# Designing a minibinder for a Weeksellaceae BACON domain-containing protein

Target sequence: MNFTLPLIASIAILSVFSSCKEREEDPNESLSVAFTVQATPGVKIKSVVTQVGTVQSTKFNVPGTTWSSEPQIVNTSQGAVHLASTAEGTGADSRLIVRIFVNGEQKAVDTANGINLMAKTVVDFNK

Starting binder: QANLSLAGLSKEELIVANISLFADAYSKDPEDQKVFEEFAREAVKILKKLGLSDEELAERANQIAYERFIEYLREKKKKKKQQ

Predicted complex (target, then binder):
């Protein structure tokens, strides 16, 4: 098993320790981030876009009216996490809600209403 | 703002629109945001020939557009100093 390493190398992450490292809180900490998208009945979710630092991930044509990511570990040094979603509503009362959870707590939310739905939100770690 | 109309967009247009959703994270100047969108469009056009999934296409096109955009911002800064 590879052992060391600095994350600034272009090599795959090798920060494998013997799993015995104890870590106290420091200014660059690891957090668990999860993203959710929710819409009212009849809304067609066209896209869900997440961005962690500069790395973007996209899902198209999400079935149903809800979507959630698996939780992922994010280091605050990456700066921010973003979530956006686009959707097609059925009328003025159609809604699209996007949320970001950090360590299980909702830290950001945005809501859009109407037929042409776009909602986006951010958690910025480096204010 | 949710002013963007999604009706009738092709898959490629939707991919570009989604990449561009975060252009304001890189620059608040609307002219710069249009340039980022154009870089995304060019990247999608080139990459679509590779048979990637839509999700992979979007992700790679964003990376290329972002890298090109950072260079654009540096060049814009140089031109500003020439005045």

All structures and binding outcomes here are computed predictions, and none has been measured.

## Step 1: L4H+L21D

How does L4H+L21D rate for binding against the starting design, our first reference?

Result: Very harmful, the prediction suggests.

Binder Leu21, in helix 1, rests against target Ala84 and Met118, while loop residue Leu4 only grazes target Asn116. The variant cannot be placed reliably. Burying a charged aspartate in a nonpolar patch is a plausible cause, though neither substitution is tested alone.

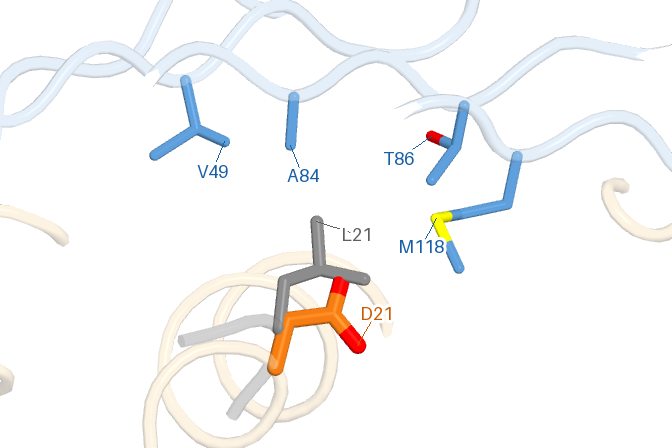
L21D, overlaid on the earlier pose near target Val49, Ala84, Thr86 and Met118, with the old side chain gray, the new one orange and target residues blue. These views use one predicted model apiece and draw its polar contacts as dashes; the text goes by what most predictions agree on, which may be fewer bonds.

## Step 2: Y26F

Would swapping the reference for Y26F improve binding?

Result: No, a predicted setback.

Binder Tyr26, in helix 1, hydrogen-bonds to target Gln51. Phenylalanine lacks the hydroxyl and merely brushes target His82, so the lost bond probably matters.

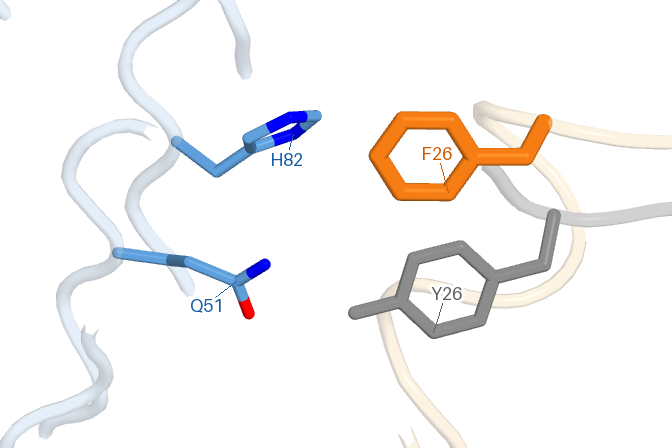
Y26F beside target Gln51 and His82.

## Step 3: N18T+E59Q

Is N18T+E59Q a gain, a loss or neutral?

Result: Neutral, as modelled.

In helix 1, binder Thr18 keeps asparagine's hydrogen bond to target Ser47 and contact with Val49, adding packing against Ser47 and Phe60. In helix 3, binder Gln59 gives up glutamate's bond to target Ser57. The effects may cancel.

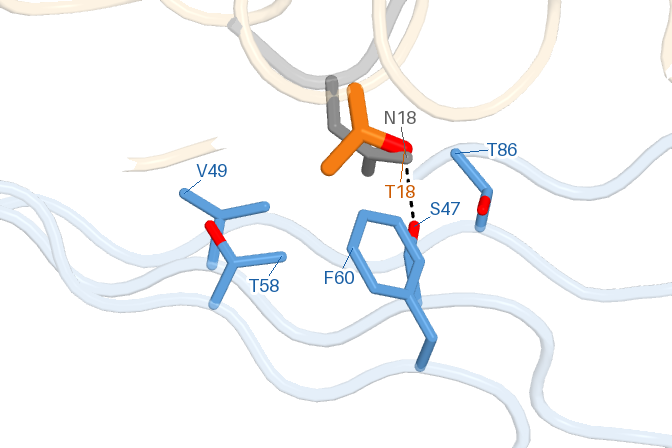
N18T among target Ser47, Val49 and Phe60.

## Step 4: Q1N+A17Y

How does Q1N+A17Y rate for binding?

Result: Beneficial, by prediction, and it becomes the reference.

Binder Ala17, in helix 1, makes no lasting contact, whereas tyrosine reaches target Thr86 and Met118. Binder residue 1 loses a faint touch on target Met118, and binder Leu6 gains a backbone hydrogen bond to target Asn116. The ring may help by covering more surface, but its effect is not isolated.

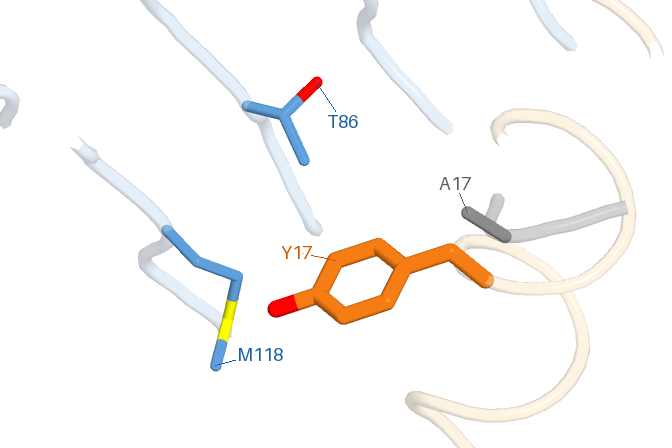
A17Y beside target Thr86 and Met118.

## Step 5: L21I+Y26V

Would L21I+Y26V improve on the reference?

Result: No, binding is expected to weaken.

Binder Ile21 keeps its backbone bond to target Lys120 but leans on Ala84 instead of Met118. Binder Val26 loses tyrosine's bond to target Gln51, which binder Tyr66 now engages. Either substitution could be responsible.

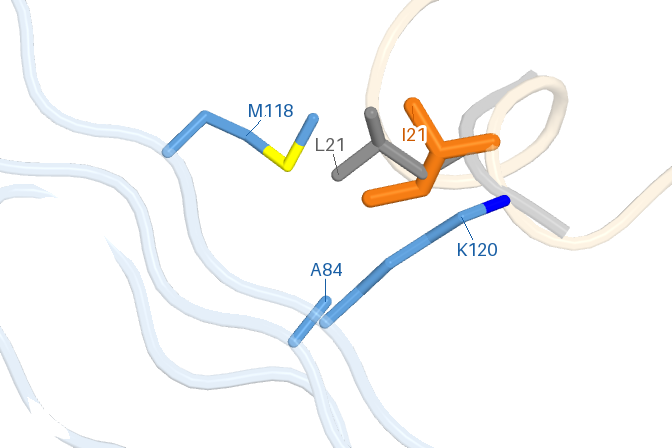
L21I near target Ala84, Met118 and Lys120.

## Step 6: I15V+E55L

Does I15V+E55L count as gain, loss or neutral?

Result: A large predicted loss.

Binder Ile15 in helix 1 and Glu55 in helix 3 both press against target Phe60. The variant has no dependable pose. Shortening one side chain and removing the other's charge may disturb the fit around that ring.

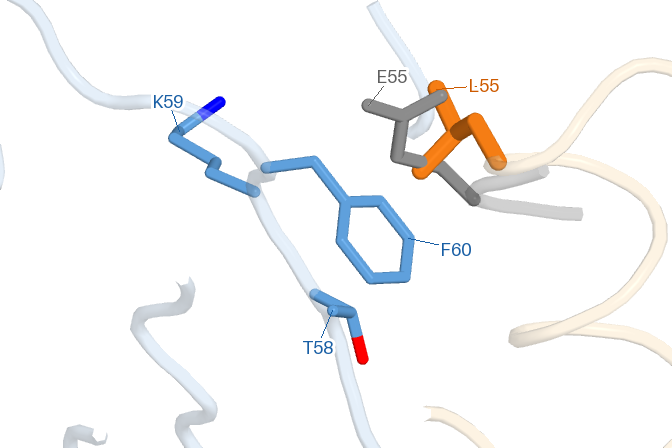
E55L beside target Thr58, Lys59 and Phe60.

## Step 7: S5P+G8A

How does S5P+G8A rate for binding?

Result: Beneficial in the model, so both substitutions carry forward.

Contacts do not explain this: binder residue 5 still only grazes target Asn116, and residue 8 stays off the target. Adding proline and removing glycine both restrict a backbone, so this loop may be steadier.

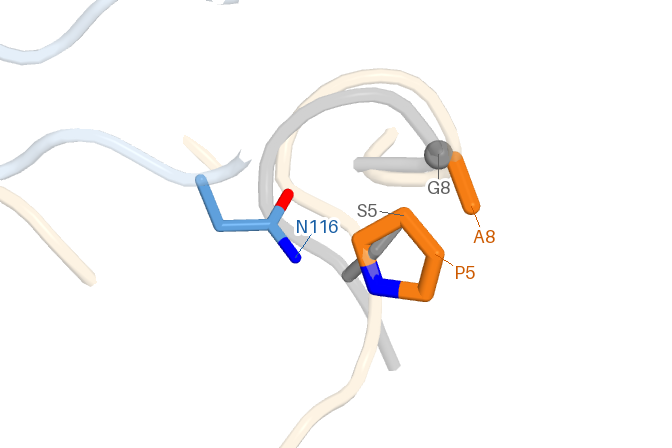
S5P and G8A, with target Asn116.

## Step 8: N18T

Would N18T alone improve on the reference?

Result: Yes, a predicted improvement, and the new reference.

Binder Thr18 again keeps the bond to target Ser47 while packing against Ser47, Val49 and Phe60. Its hydroxyl and methyl seem suited to this partly polar site. Binder Ile19 gains a backbone bond to target Gln56, though binder Tyr17 leaves target Met118. E59Q may have masked the benefit in step 3, but the reference has also changed.

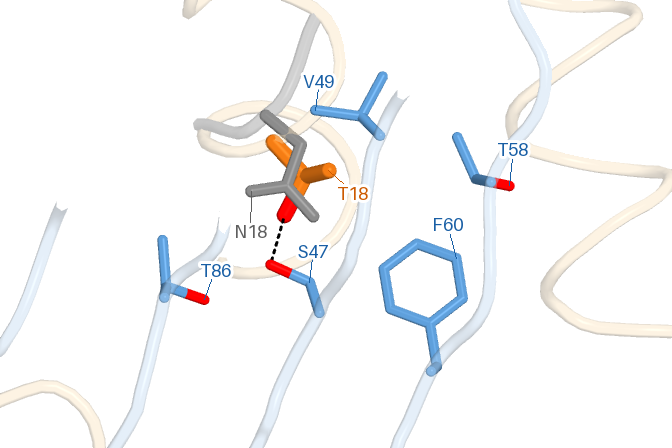
N18T near target Ser47, Val49 and Phe60, with the old binder overlaid on the new pose.

## Step 9: A7S+T18L

Is A7S+T18L a gain, a loss or neutral?

Result: A computed loss.

Binder Leu18 packs where threonine does but cannot hydrogen-bond to target Ser47. In the loop, binder Ser7 loses alanine's backbone bond to target Glu88. Either missing bond could contribute.

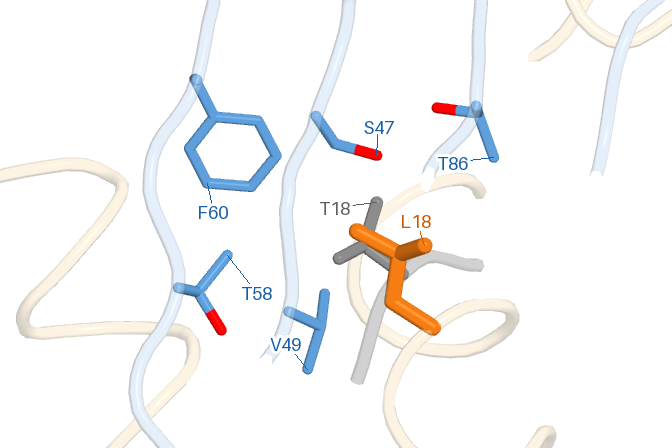
T18L among target Ser47, Val49 and Phe60.

## Step 10: T18V+Y26F

How does T18V+Y26F rate for binding?

Result: Harmful, according to the prediction.

Each substitution removes a hydroxyl. Binder Val18 loses the bond to target Ser47, and binder Phe26 loses the bond to target Gln51. The remaining nonpolar contact apparently does not compensate.

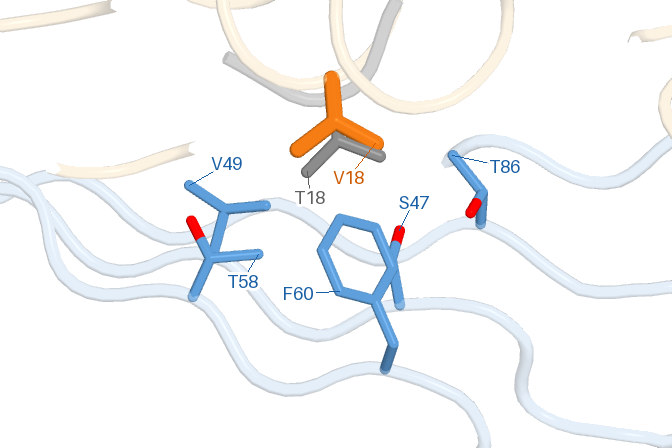
T18V among target Ser47, Val49 and Phe60.

## Step 11: K77R

Would K77R improve on the reference?

Result: No, a lateral move in the model, so the reference stands.

Binder residue 77, in helix 3, stays positively charged and has no lasting target contact either way.

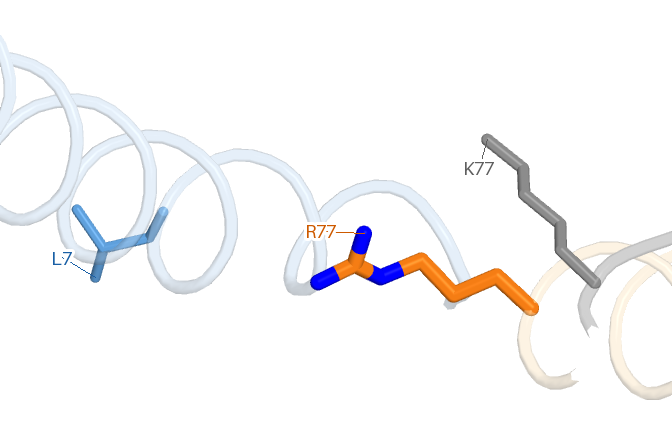
K77R, with target Leu7.

## Step 12: L6F+Y26F

Does L6F+Y26F count as gain, loss or neutral?

Result: Predicted neutral, and not kept.

Binder Leu6 lies against target Thr86 and Ala87. Phenylalanine trades Ala87 for Asn116, Leu117 and Met118, keeping the backbone bond to Asn116. Binder Phe26 again loses the bond to target Gln51. The larger loop residue may offset that, or the bond may matter less here.

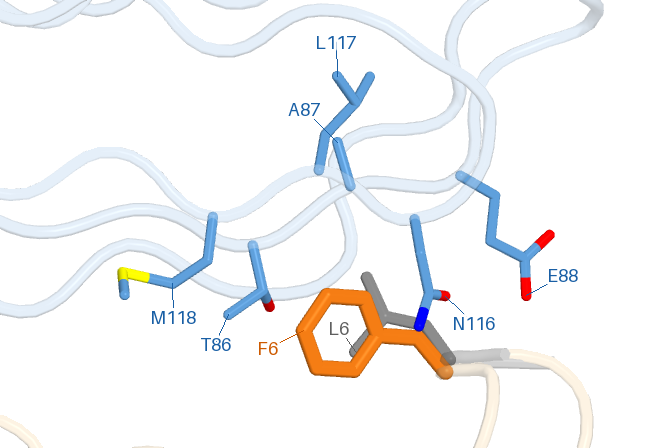
L6F near target Thr86, Asn116, Leu117 and Met118, with the old binder overlaid on the new pose.

## Step 13: T18V

How does T18V alone rate for binding?

Result: Harmful, as computed.

Valine has nearly threonine's shape, making this a clean test of the hydroxyl. Binder Val18 still touches target Val49 and Phe60 but loses Ser47, and binder Ile19 lets go of target Gln56. Shape alone appears insufficient.

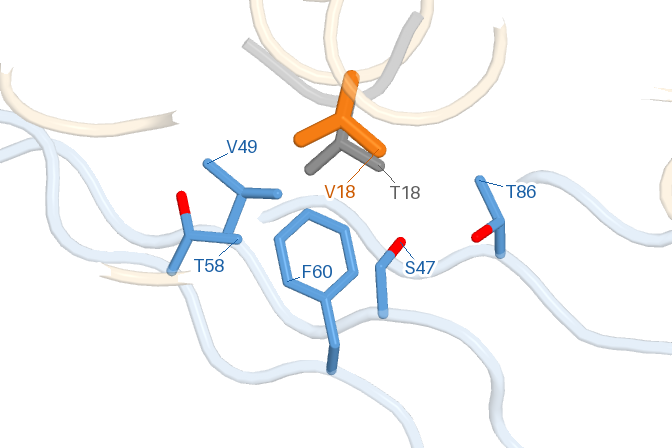
T18V beside target Ser47, Val49 and Phe60.

## Step 14: L6F+E71K

Would L6F+E71K improve on the reference?

Result: No, expected binding is about the same, and the reference stays.

Binder Phe6 exchanges target Ala87 for Asn116 and Leu117. The charge reversal at binder residue 71, in helix 3, involves no lasting target contact.

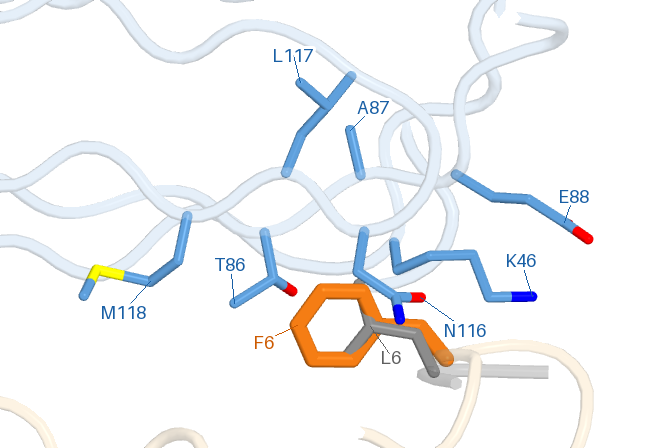
L6F near target Thr86, Ala87, Asn116 and Leu117.

## Step 15: T18Y+A25F

Is T18Y+A25F a gain, a loss or neutral?

Result: A large loss in predicted binding.

Binder Tyr18 hydrogen-bonds to target Ser47 and Thr86 but leaves Phe60. Also in helix 1, binder Ala25 only skims target His82, while phenylalanine packs against Gly53, Ala80 and His82. The pose shifts, and binder Leu6 loses its bond to target Asn116. Together the rings may be too bulky for the original fit.

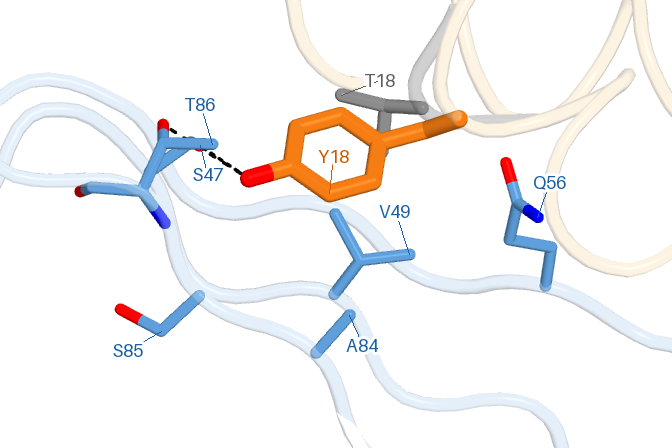
T18Y near target Ser47, Val49, Ala84 and Thr86, with the old binder overlaid on the new pose.

## Step 16: L6F+K77R

How does L6F+K77R rate for binding?

Result: Neutral by prediction, so neither is kept.

Binder Phe6 again spreads from target Thr86 to Asn116, Leu117 and Met118, while binder Arg77 stays off the interface. Broader contact here seems to add little.

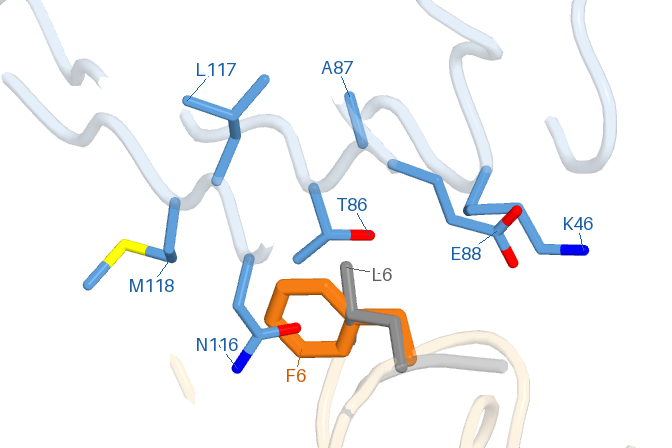
L6F near target Thr86, Asn116, Leu117 and Met118.

## Step 17: L21Q+A58K

Would L21Q+A58K improve on the reference?

Result: No, a major predicted setback.

Binder Gln21 keeps target Met118 but loses Ala84. In helix 3, binder Lys58 retains alanine's packing on target Thr58 and Phe60 and adds hydrogen bonds to Gln56 and Thr58. However, binder Thr18 loses target Ser47 and Val49. Polarity at 21 or bulk at 58 may unseat helix 1.

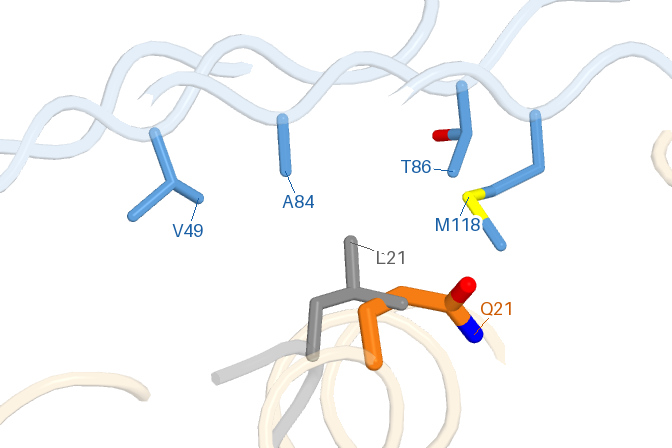
L21Q near target Val49, Ala84, Thr86 and Met118.

## What this target wants

The best design comes from step 8. It carries Q1N+S5P+G8A+A17Y+N18T and is predicted to bind far better than the start, with a confidently modelled interface.

Final binder: NANLPLAALSKEELIVYTISLFADAYSKDPEDQKVFEEFAREAVKILKKLGLSDEELAERANQIAYERFIEYLREKKKKKKQQ

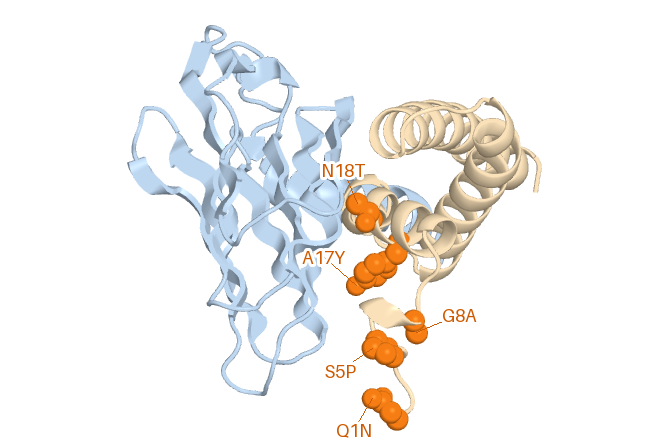
The final complex, with the target pale blue, the binder pale orange and side chains that differ from the start as orange spheres.

The predictions favor a binder that covers the target's strands with nonpolar side chains and well-placed hydrogen bonds. At binder position 18 they prefer threonine, which bonds to target Ser47 while touching Val49 and Phe60. They also favor binder Leu21 against target Ala84 and Met118, and generally Tyr26 bonding to target Gln51. Binder Tyr17 over target Thr86, and Pro5 with Ala8 in the loop, each belong to a favorable pair of substitutions.

Binder Leu14, Ile15, Asp54, Glu55 and Ala58 surround target Phe60. Binder Phe22 spans target Val49, Gln51 and His82 to Ala84, and binder Asp24 forms a salt bridge with target Lys120, though neither is varied here. Binder position 6 accepts leucine or phenylalanine, and the substitutions tried at 71 and 77 appear to matter little.

The predictions argue against losing the hydroxyl at binder position 18. With less certainty, since these come from paired substitutions, they also discourage polar residues at 21, large rings at 18 and 25 together, and changes to the side chains surrounding target Phe60.